# Reshaping a nanobody against a cysteine-rich CPCC domain

The surface this nanobody covered, on a cysteine-rich CPCC domain-containing protein from Bacillales, consisted mostly of loops, with aromatic and aliphatic side chains lying among charged ones.

Target sequence: MKREKCPCCGFPTIEERGIFDICELCYWEDDGQDDPNANEVWGGPNGNYSLTEARKNFKEHLIMYRDRRNIEK

Starting nanobody: EVQLQESGGGLVQAGGSLRLSCAASGSVPSTDSMGWYRQAPGKQREVVAVIITKTLIVYVDSVKGRFTISRDNAKNTVYLQMNSLKPEDTAVYYCNVIFRRNPLPMEWGKGTLVTVSS

In silico complex, binder last:
């Protein structure tokens, strides 16, 4: 089974780009955002996170969020 | 509460093999992810291999084809078979569980040191 790479963590964790699949590794919900627009905040299921910020958070603490205690957002 | 204990690390020459084990003290549902992470001196901890589902297993590119993660749910244990080891694989290796109800990782254990000599 071939999976697409999550744009946040880079691992092949989603079935299709842009259909709001949730990456089970980093928790990014894929709204189709990618590098041309990575610095933008699109809202929706990822709230006030841009893809650039989510990528940084994953690199630093292995999840897209700023604060592990705020994961409920 | 689940407690995790890593074992199997050691000193090995480049090209060699090691098998890491991680025993959980309690039951970990098959729907929760289990994986291996590592931290080399002076670097941030990184994903090595994670079993997300029975059919979804991910590896960092640098270990693909060399490392194999497996899980024995009856024993609440996850393994990492490490072949063709390279000096750059030298790190403390940690296991962890990601529970679906609480997606943050559990507190990290002490890990198991793998040293690969050239």
């Amino acid at each position: 089974m071939k999976r697409e790479k999550c744009p946040c963590c880079g691992f092949p964790t989603i079935e299709e780009r842009g259909i709001f699949d949730i990456c089970e590794l980093c928790y990014w919900e894929d709204d189709g955002q990618d590098d041309p627009n990575a610095n933008e905040v699109w809202g929706g299921p990822n709230g006030n996170y841009s893809l650039t910020e989510a990528r940084k958070n994953f690199k630093e603490h292995l999840i897209m969020y700023r604060d592990r205690r705020n994961i409920e957002k | 509460e689940v407690q995790l204990q890593e074992s199997g690390g050691g000193l090995v020459q480049a090209g060699g093999s090691l098998r890491l084990s991680c025993a959980a003290s309690g039951s970990v549902p098959s729907t929760d992810s289990m994986g291996w992470y590592r931290q080399a001196p002076g670097k941030q901890r990184e994903v090595v291999a994670v079993i997300i589902t029975k059919t979804l297993i991910v590896y960092v590119d640098s270990v693909k084809g060399r490392f194999t993660i497996s899980r024995d749910n009856a024993k609440n244990t996850v393994y990492l078979q490490m072949n063709s080891l390279k000096p750059e694989d030298t790190a403390v290796y940690y296991c962890n569980v990601i529970f679906r109800r609480n997606p943050l990782p559990m507190e990290w254990g002490k890990g198991t040191l793998v040293t690969v000599s050239s």

Residues are numbered sequentially along each chain, without an antibody numbering scheme. All structures and mutation effects were inferred from computed models, and none was measured.

At the start, the binder's framework and CDR2 lay against target Phe11, Pro12, Glu24 and Leu25. CDR3 reached target Glu24, Tyr27 and Ile63, while the framework also covered target Leu62. Each mutant was built on and compared with the template, meaning the best design up to that point.

## CDR2 and CDR3 around target Arg3, Glu24 and Tyr27

In the presence of p.Ile52Tyr + p.Arg100Glu, predicted binding appeared greatly diminished. Binder Ile52, in CDR2, had rested against target Glu24, and binder Arg100, in CDR3, had formed a salt bridge with the same residue. The mutant could not be placed reliably on the target. A bulky ring might have crowded the site, and a new carboxylate might have repelled Glu24, but this pair could not separate the two effects.

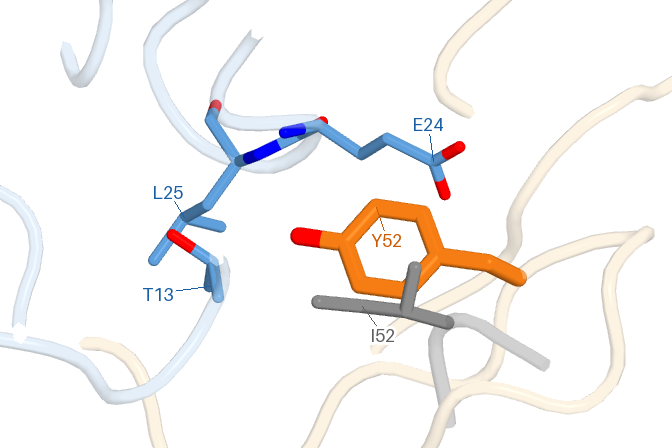
Binder mutation p.Ile52Tyr near target Thr13, Glu24 and Leu25, with the old side chain gray, the new one orange and target residues blue. Dashes in these pictures mark polar contacts in a single prediction; only those that persist from model to model count as bonds in the text.

Carrying p.Leu56Tyr, the binder was predicted to bind less readily. Its CDR2 leucine had leaned on target Arg3. Tyrosine kept that contact, reached target Thr13 and hydrogen-bonded to the backbone of target Pro12, but the binder shifted on the surface. Accommodating the ring may have cost more than the added contacts returned.

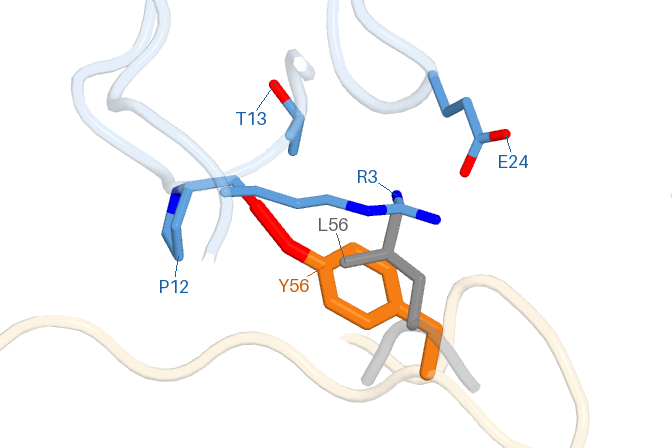
Binder mutation p.Leu56Tyr with target Arg3, Pro12, Thr13 and Glu24.

On modelling, p.Arg100Lys + p.Pro103Val seemed binding-neutral. In CDR3, Lys100 lay against target Tyr27 in place of arginine's salt bridge to target Glu24. Binder Pro103 had touched target Tyr27 and Ile71, whereas valine found no consistent partner. That salt bridge thus looked dispensable in this combination, which retained the positive charge. The template was kept.

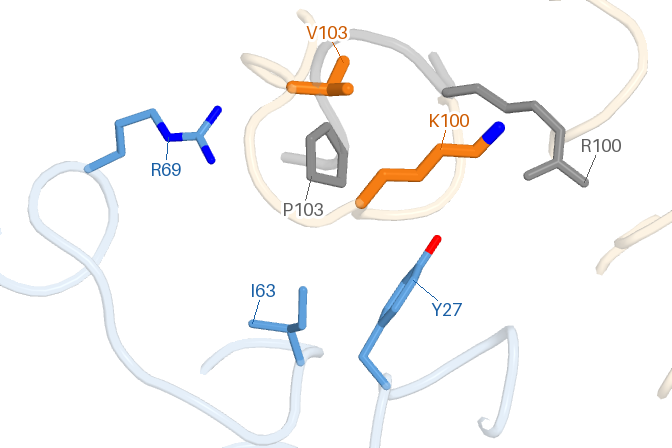
Mutations p.Arg100Lys + p.Pro103Val with target Tyr27, Ile63 and Arg69, the old binder laid onto the new pose.

Introduced into this binder, p.Val50Leu + p.Pro103Glu was a setback for predicted binding. Leu50 in CDR2 met target Leu25 as valine had, but Glu103 traded proline's hydrophobic contacts for a graze of target Arg69. The binder moved and lost the salt bridge from its Arg100, although its Phe99 gained target Leu62 and its Arg101 hydrogen-bonded to target Tyr65. Either the added bulk or the new charge could have displaced it.

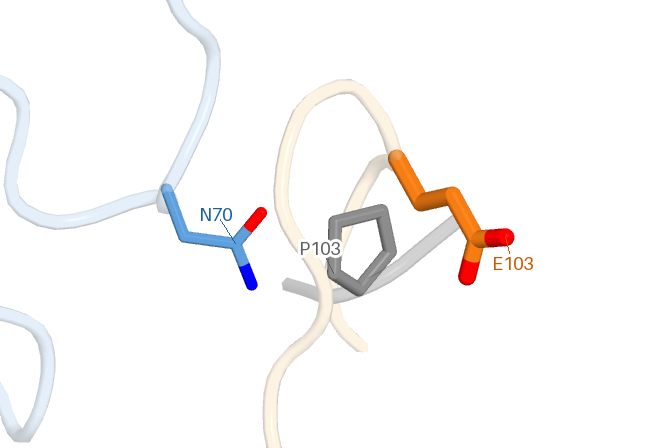
Binder mutation p.Pro103Glu with target Asn70, the old binder laid onto the new pose.

With p.Ile98Gln, predicted binding went up, and this mutant became the template. The CDR3 isoleucine had pressed on target Tyr27, while glutamine only brushed target Leu25, Tyr27 and Ile63. The gains lay further along the loop: binder Leu104 reached target Asp67 and made a backbone hydrogen bond to target Arg69, and binder Met106 settled on target Leu62. Replacing a branched side chain with a flexible, polar one may have let CDR3 seat better.

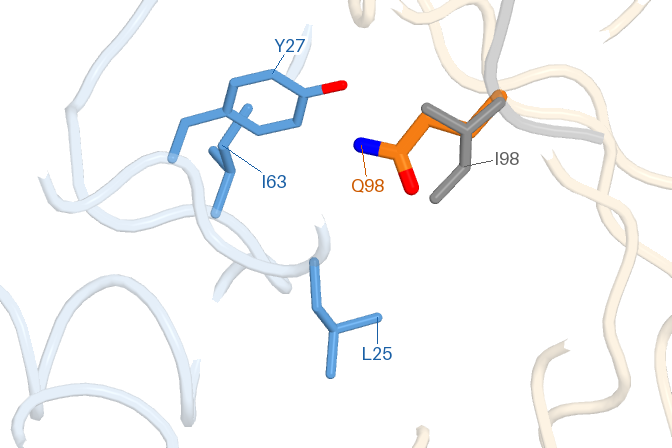
Binder mutation p.Ile98Gln with target Leu25, Tyr27 and Ile63.

## CDR3 along target Leu62 to Asn70, and the edge at Arg3

In the model, p.Leu104Phe likely disfavored complex formation. Besides its backbone hydrogen bond, binder Leu104 had nestled among target Ile63, Tyr65, Asp67 and Asn70. Phenylalanine retained only Ile63 and Tyr65, while binder Pro105 lost target Arg69 and binder Met106 lost target Leu62. The flat, larger ring apparently fitted poorly despite being hydrophobic.

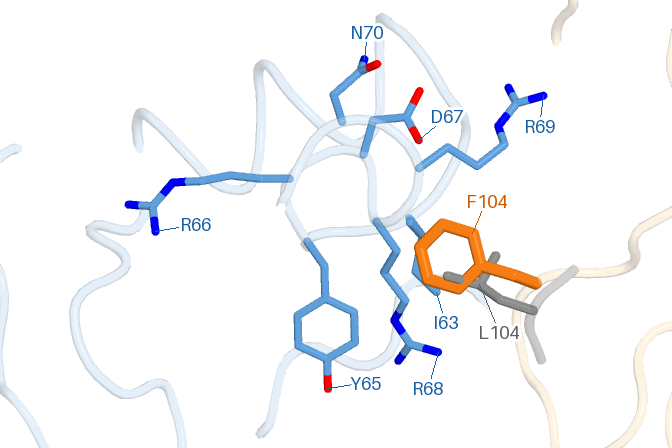
Binder mutation p.Leu104Phe with target Ile63 and the stretch from Tyr65 to Asn70.

In the presence of p.Arg101Ser + p.Leu104Ile, computed binding appeared diminished. Neither arginine nor serine at binder position 101 had a lasting target contact. Ile104 gave up leucine's partners and touched target Tyr27 instead. Binder Gln98 gained a hydrogen bond to that tyrosine, but binder Pro103 and Pro105 lost contacts. Branching closer to the backbone may have unsettled the loop, though serine could have contributed.

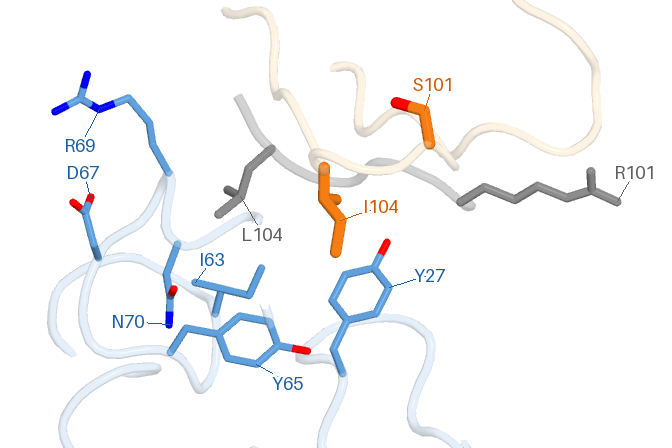
Mutations p.Arg101Ser + p.Leu104Ile with target Tyr27, Ile63, Tyr65 and Arg69.

Bearing p.Pro105Gln, the binder was expected to bind much as before. The CDR3 proline had lain against target Arg69, and glutamine made no stable contact. Binder Pro103 also lost target Ile63, and binder Leu104 lost its backbone hydrogen bond, so none of these interactions seemed essential. The mutation was not carried forward.

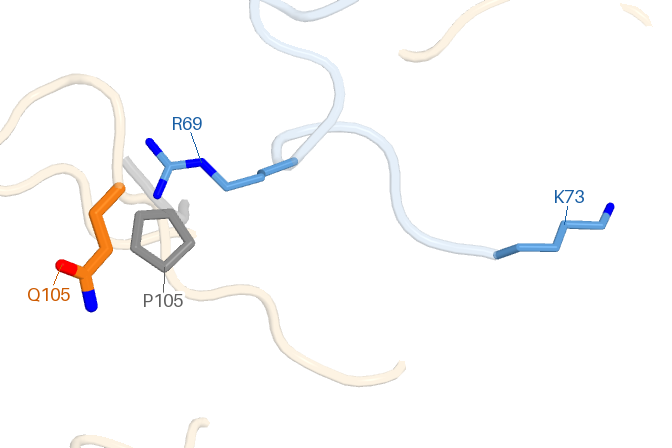
Binder mutation p.Pro105Gln with target Arg69 and Lys73.

Back in CDR2, p.Leu56Ile seemed neutral for predicted binding. Binder Leu56 had by now touched both target Arg3 and Thr13, and isoleucine kept only Arg3. Set beside the tyrosine result, this suggested that a medium-sized aliphatic group was sufficient here. Leucine stayed in the template.

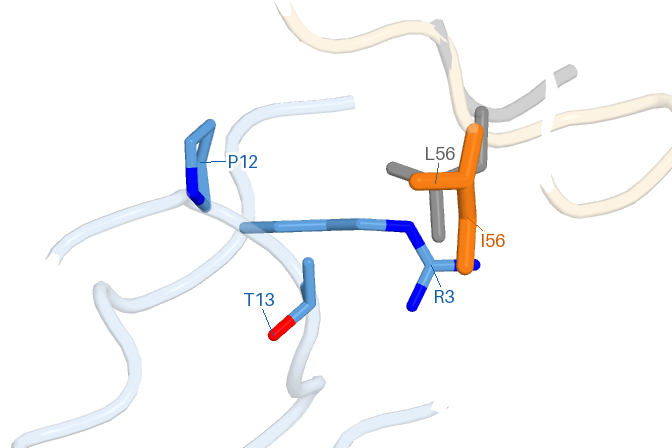
Binder mutation p.Leu56Ile with target Arg3, Pro12 and Thr13.

Introduced together, p.Thr31Ser + p.Leu104Ile set modelled binding back. Binder position 31, in CDR1, had no regular target contact before or after. Ile104 held target Tyr65 and Asp67 but lacked leucine's contacts with Ile63, Asn70 and Arg69, and binder Pro103 also left target Ile63. Isoleucine was never tested alone, but its presence in two poorer mutants pointed to a preference for leucine's shape.

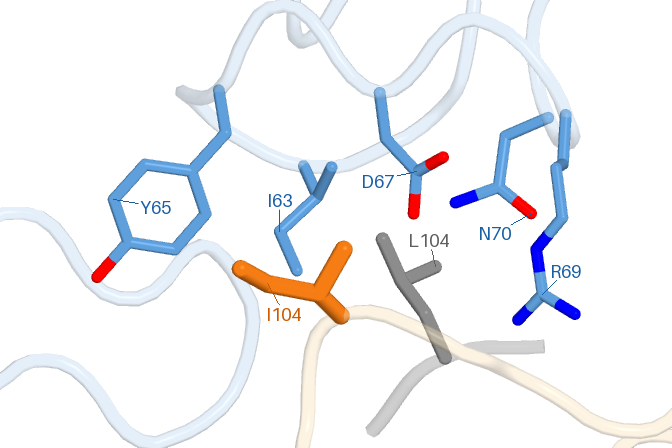
Binder mutation p.Leu104Ile with target Ile63, Tyr65, Asp67, Arg69 and Asn70.

With p.Met106Tyr, predicted binding went down. The CDR3 methionine had covered target Leu62, whereas tyrosine turned to target Arg68. Binder Pro103 lost target Tyr27 and Ile63, and binder Leu104 lost target Tyr65, although binder Ile52 gained target Leu25. A pliable methionine probably suited this hydrophobic spot better than a rigid ring.

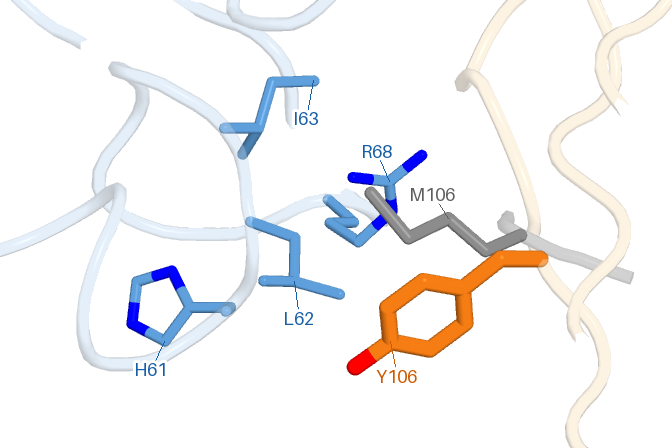
Binder mutation p.Met106Tyr with target His61, Leu62, Ile63 and Arg68.

## Across the CDR loops, from target Phe11 to Arg69

According to the model, p.Thr55Arg + p.Arg100Asn likely disfavored complex formation, and strongly so. Binder Thr55, in CDR2, had skimmed target Arg3, while binder Arg100 had supplied the salt bridge to target Glu24 and a backbone hydrogen bond to target Tyr27. Neither replacement held a contact. Binder Thr53 gained a hydrogen bond to Glu24, but binder Pro103 and Leu104 lost partners. Removing a positive charge near Glu24, adding one near Arg3, or both could have been responsible.

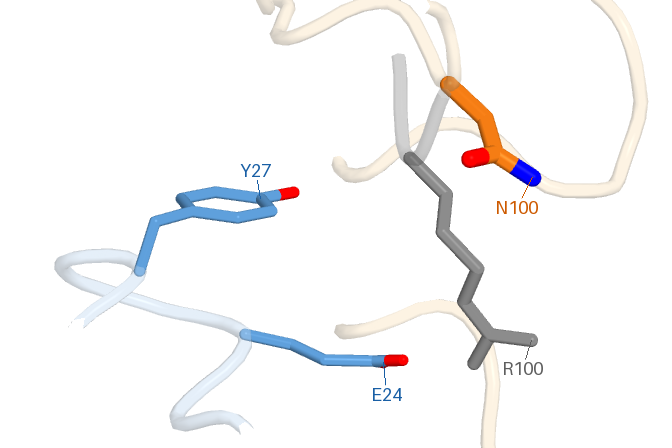
Binder mutation p.Arg100Asn with target Glu24 and Tyr27.

In the presence of p.Thr55His + p.Val58Trp, predicted binding appeared sharply diminished. Binder Thr55 had been marginal to the interface, while binder Val58, also in CDR2, had sat against target Phe11 and Pro12. No dependable arrangement of the complex emerged. Tryptophan may have been too large for valine's place, but histidine could not be excluded as a cause.

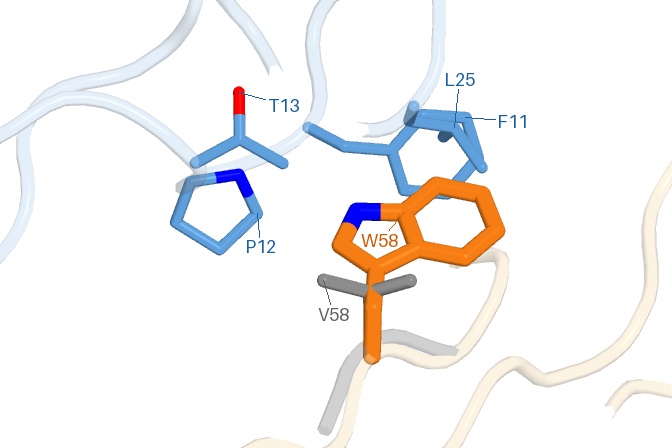
Binder mutation p.Val58Trp with target Phe11, Pro12, Thr13 and Leu25, the mutant laid onto the template's pose.

Carrying p.Pro29Ser + p.Phe99His, the binder was predicted to bind more readily, and this mutant became the template. Binder position 29, in CDR1, lacked a persistent target contact with either residue. In CDR3, His99 only grazed target Tyr27, as phenylalanine had. The contacts did not explain the gain, and neither mutation could be credited alone.

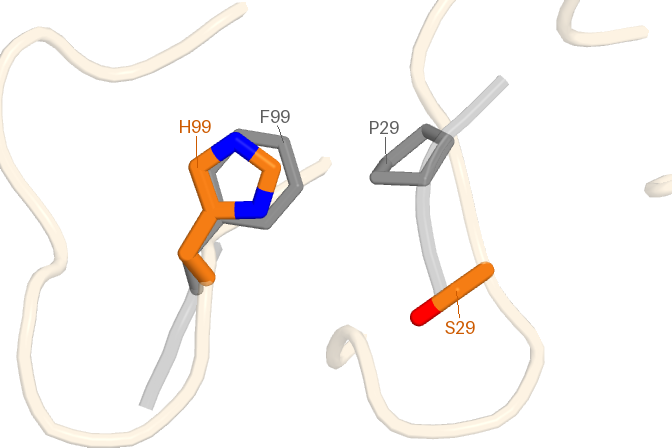
Binder mutations p.Pro29Ser + p.Phe99His, with no target residue close enough to be drawn.

Modelled by itself, p.Ile52Tyr seemed to hurt binding severely. Binder Ile52 had fitted against target Glu24 and Leu25, and with tyrosine there the binder again had no reliable placement. On this template the mutation was damaging without any charge reversal at binder position 100, consistent with a site too tight for the ring.

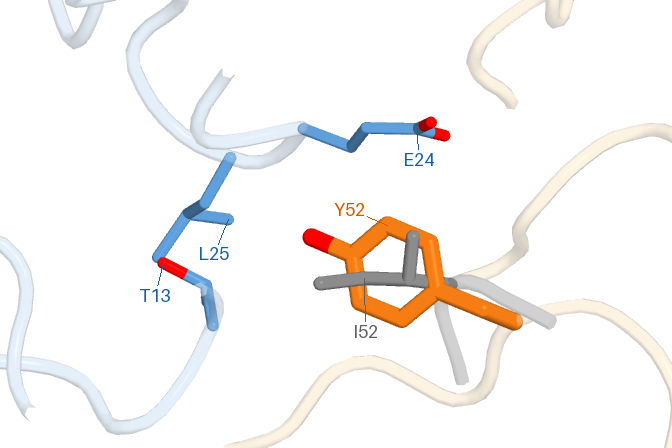
Binder mutation p.Ile52Tyr with target Thr13, Glu24 and Leu25, the mutant laid onto the template's pose.

Introduced into CDR3, p.Asn102Tyr was a major setback for predicted binding. Asparagine had no fixed partner, whereas tyrosine lay against target Arg69. Binder Pro103 gained Arg69 and backbone hydrogen bonds to target Tyr65 and Asn70, but left target Tyr27 and Ile63. Even framework Val60 of the binder lost target Phe11. The new contacts seemed to have come at the expense of hydrophobic packing across the interface.

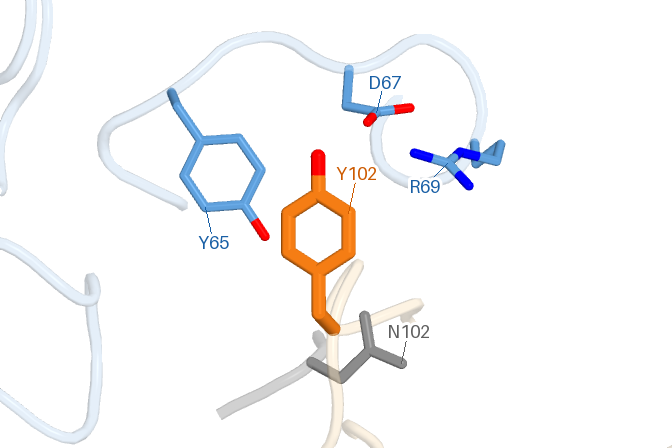
Binder mutation p.Asn102Tyr with target Tyr65, Asp67 and Arg69, the old binder laid onto the new pose.

With p.Tyr59Val, computed binding stayed put. Both side chains at this CDR2 position made only glancing contact with target Phe11, so the ring appeared to contribute little. Binder Thr55 gained a backbone hydrogen bond to target Arg3, and binder Val58 lost target Pro12. The template was retained.

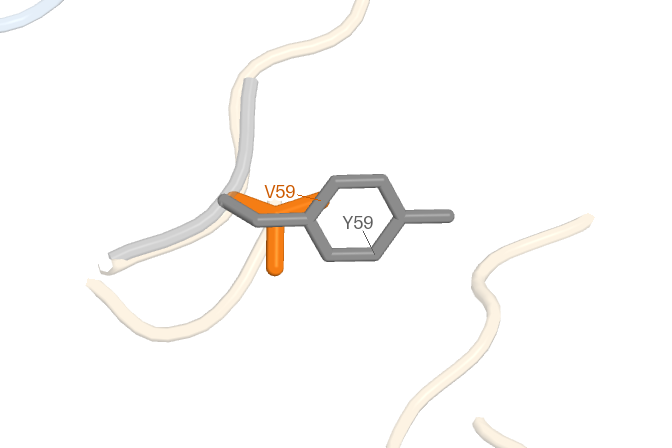
Binder mutation p.Tyr59Val, with no target residue close enough to be drawn.

## The whole interface

The best design carried p.Pro29Ser + p.Ile98Gln + p.Phe99His. Its predicted binding was far better than that of the starting nanobody, and its interface was modelled with confidence.

Final nanobody: EVQLQESGGGLVQAGGSLRLSCAASGSVSSTDSMGWYRQAPGKQREVVAVIITKTLIVYVDSVKGRFTISRDNAKNTVYLQMNSLKPEDTAVYYCNVQHRRNPLPMEWGKGTLVTVSS

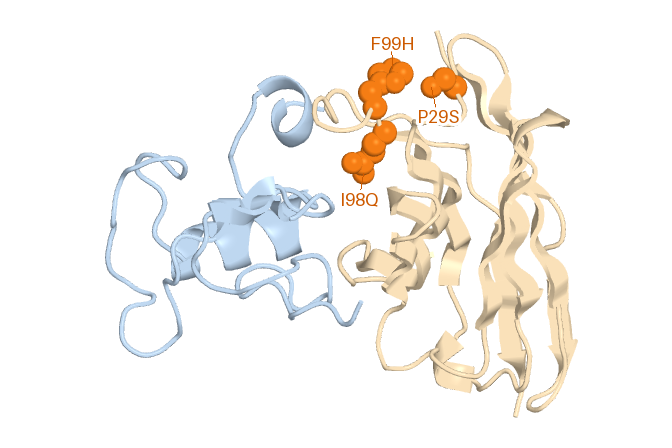
The final complex, with the target pale blue, the binder pale orange and the side chains that differ from the start shown as orange spheres.

The predictions favored compact aliphatic side chains over target Phe11, Pro12 and Leu25, supplied by binder Val47, Val50, Ile52, Val58 and Val60, with leucine or isoleucine at binder position 56 beside target Arg3. Target Leu62 was covered by binder Met106 and framework Tyr37, Arg45 and Trp108.

In the binder's CDR3, they favored glutamine over isoleucine at 98, and leucine at 104 against target Ile63, Tyr65, Asp67 and Asn70. Binder Pro103 lay on target Tyr27 and Ile63, though valine passed in one pairing. Positive charge appeared welcome near target Glu24, where binder Arg100 and Arg101 both formed salt bridges in the final model, but neither was mutated alone. Binder Ser29 and His99 were supported only as a pair, while binder positions 59 and 105 each tolerated the substitution tried.

Above all, the predictions argued against adding large aromatic rings at the interface. Tyrosine at binder position 52, 56, 102 or 106 and phenylalanine at 104 each lowered predicted binding, even where the ring made new contacts.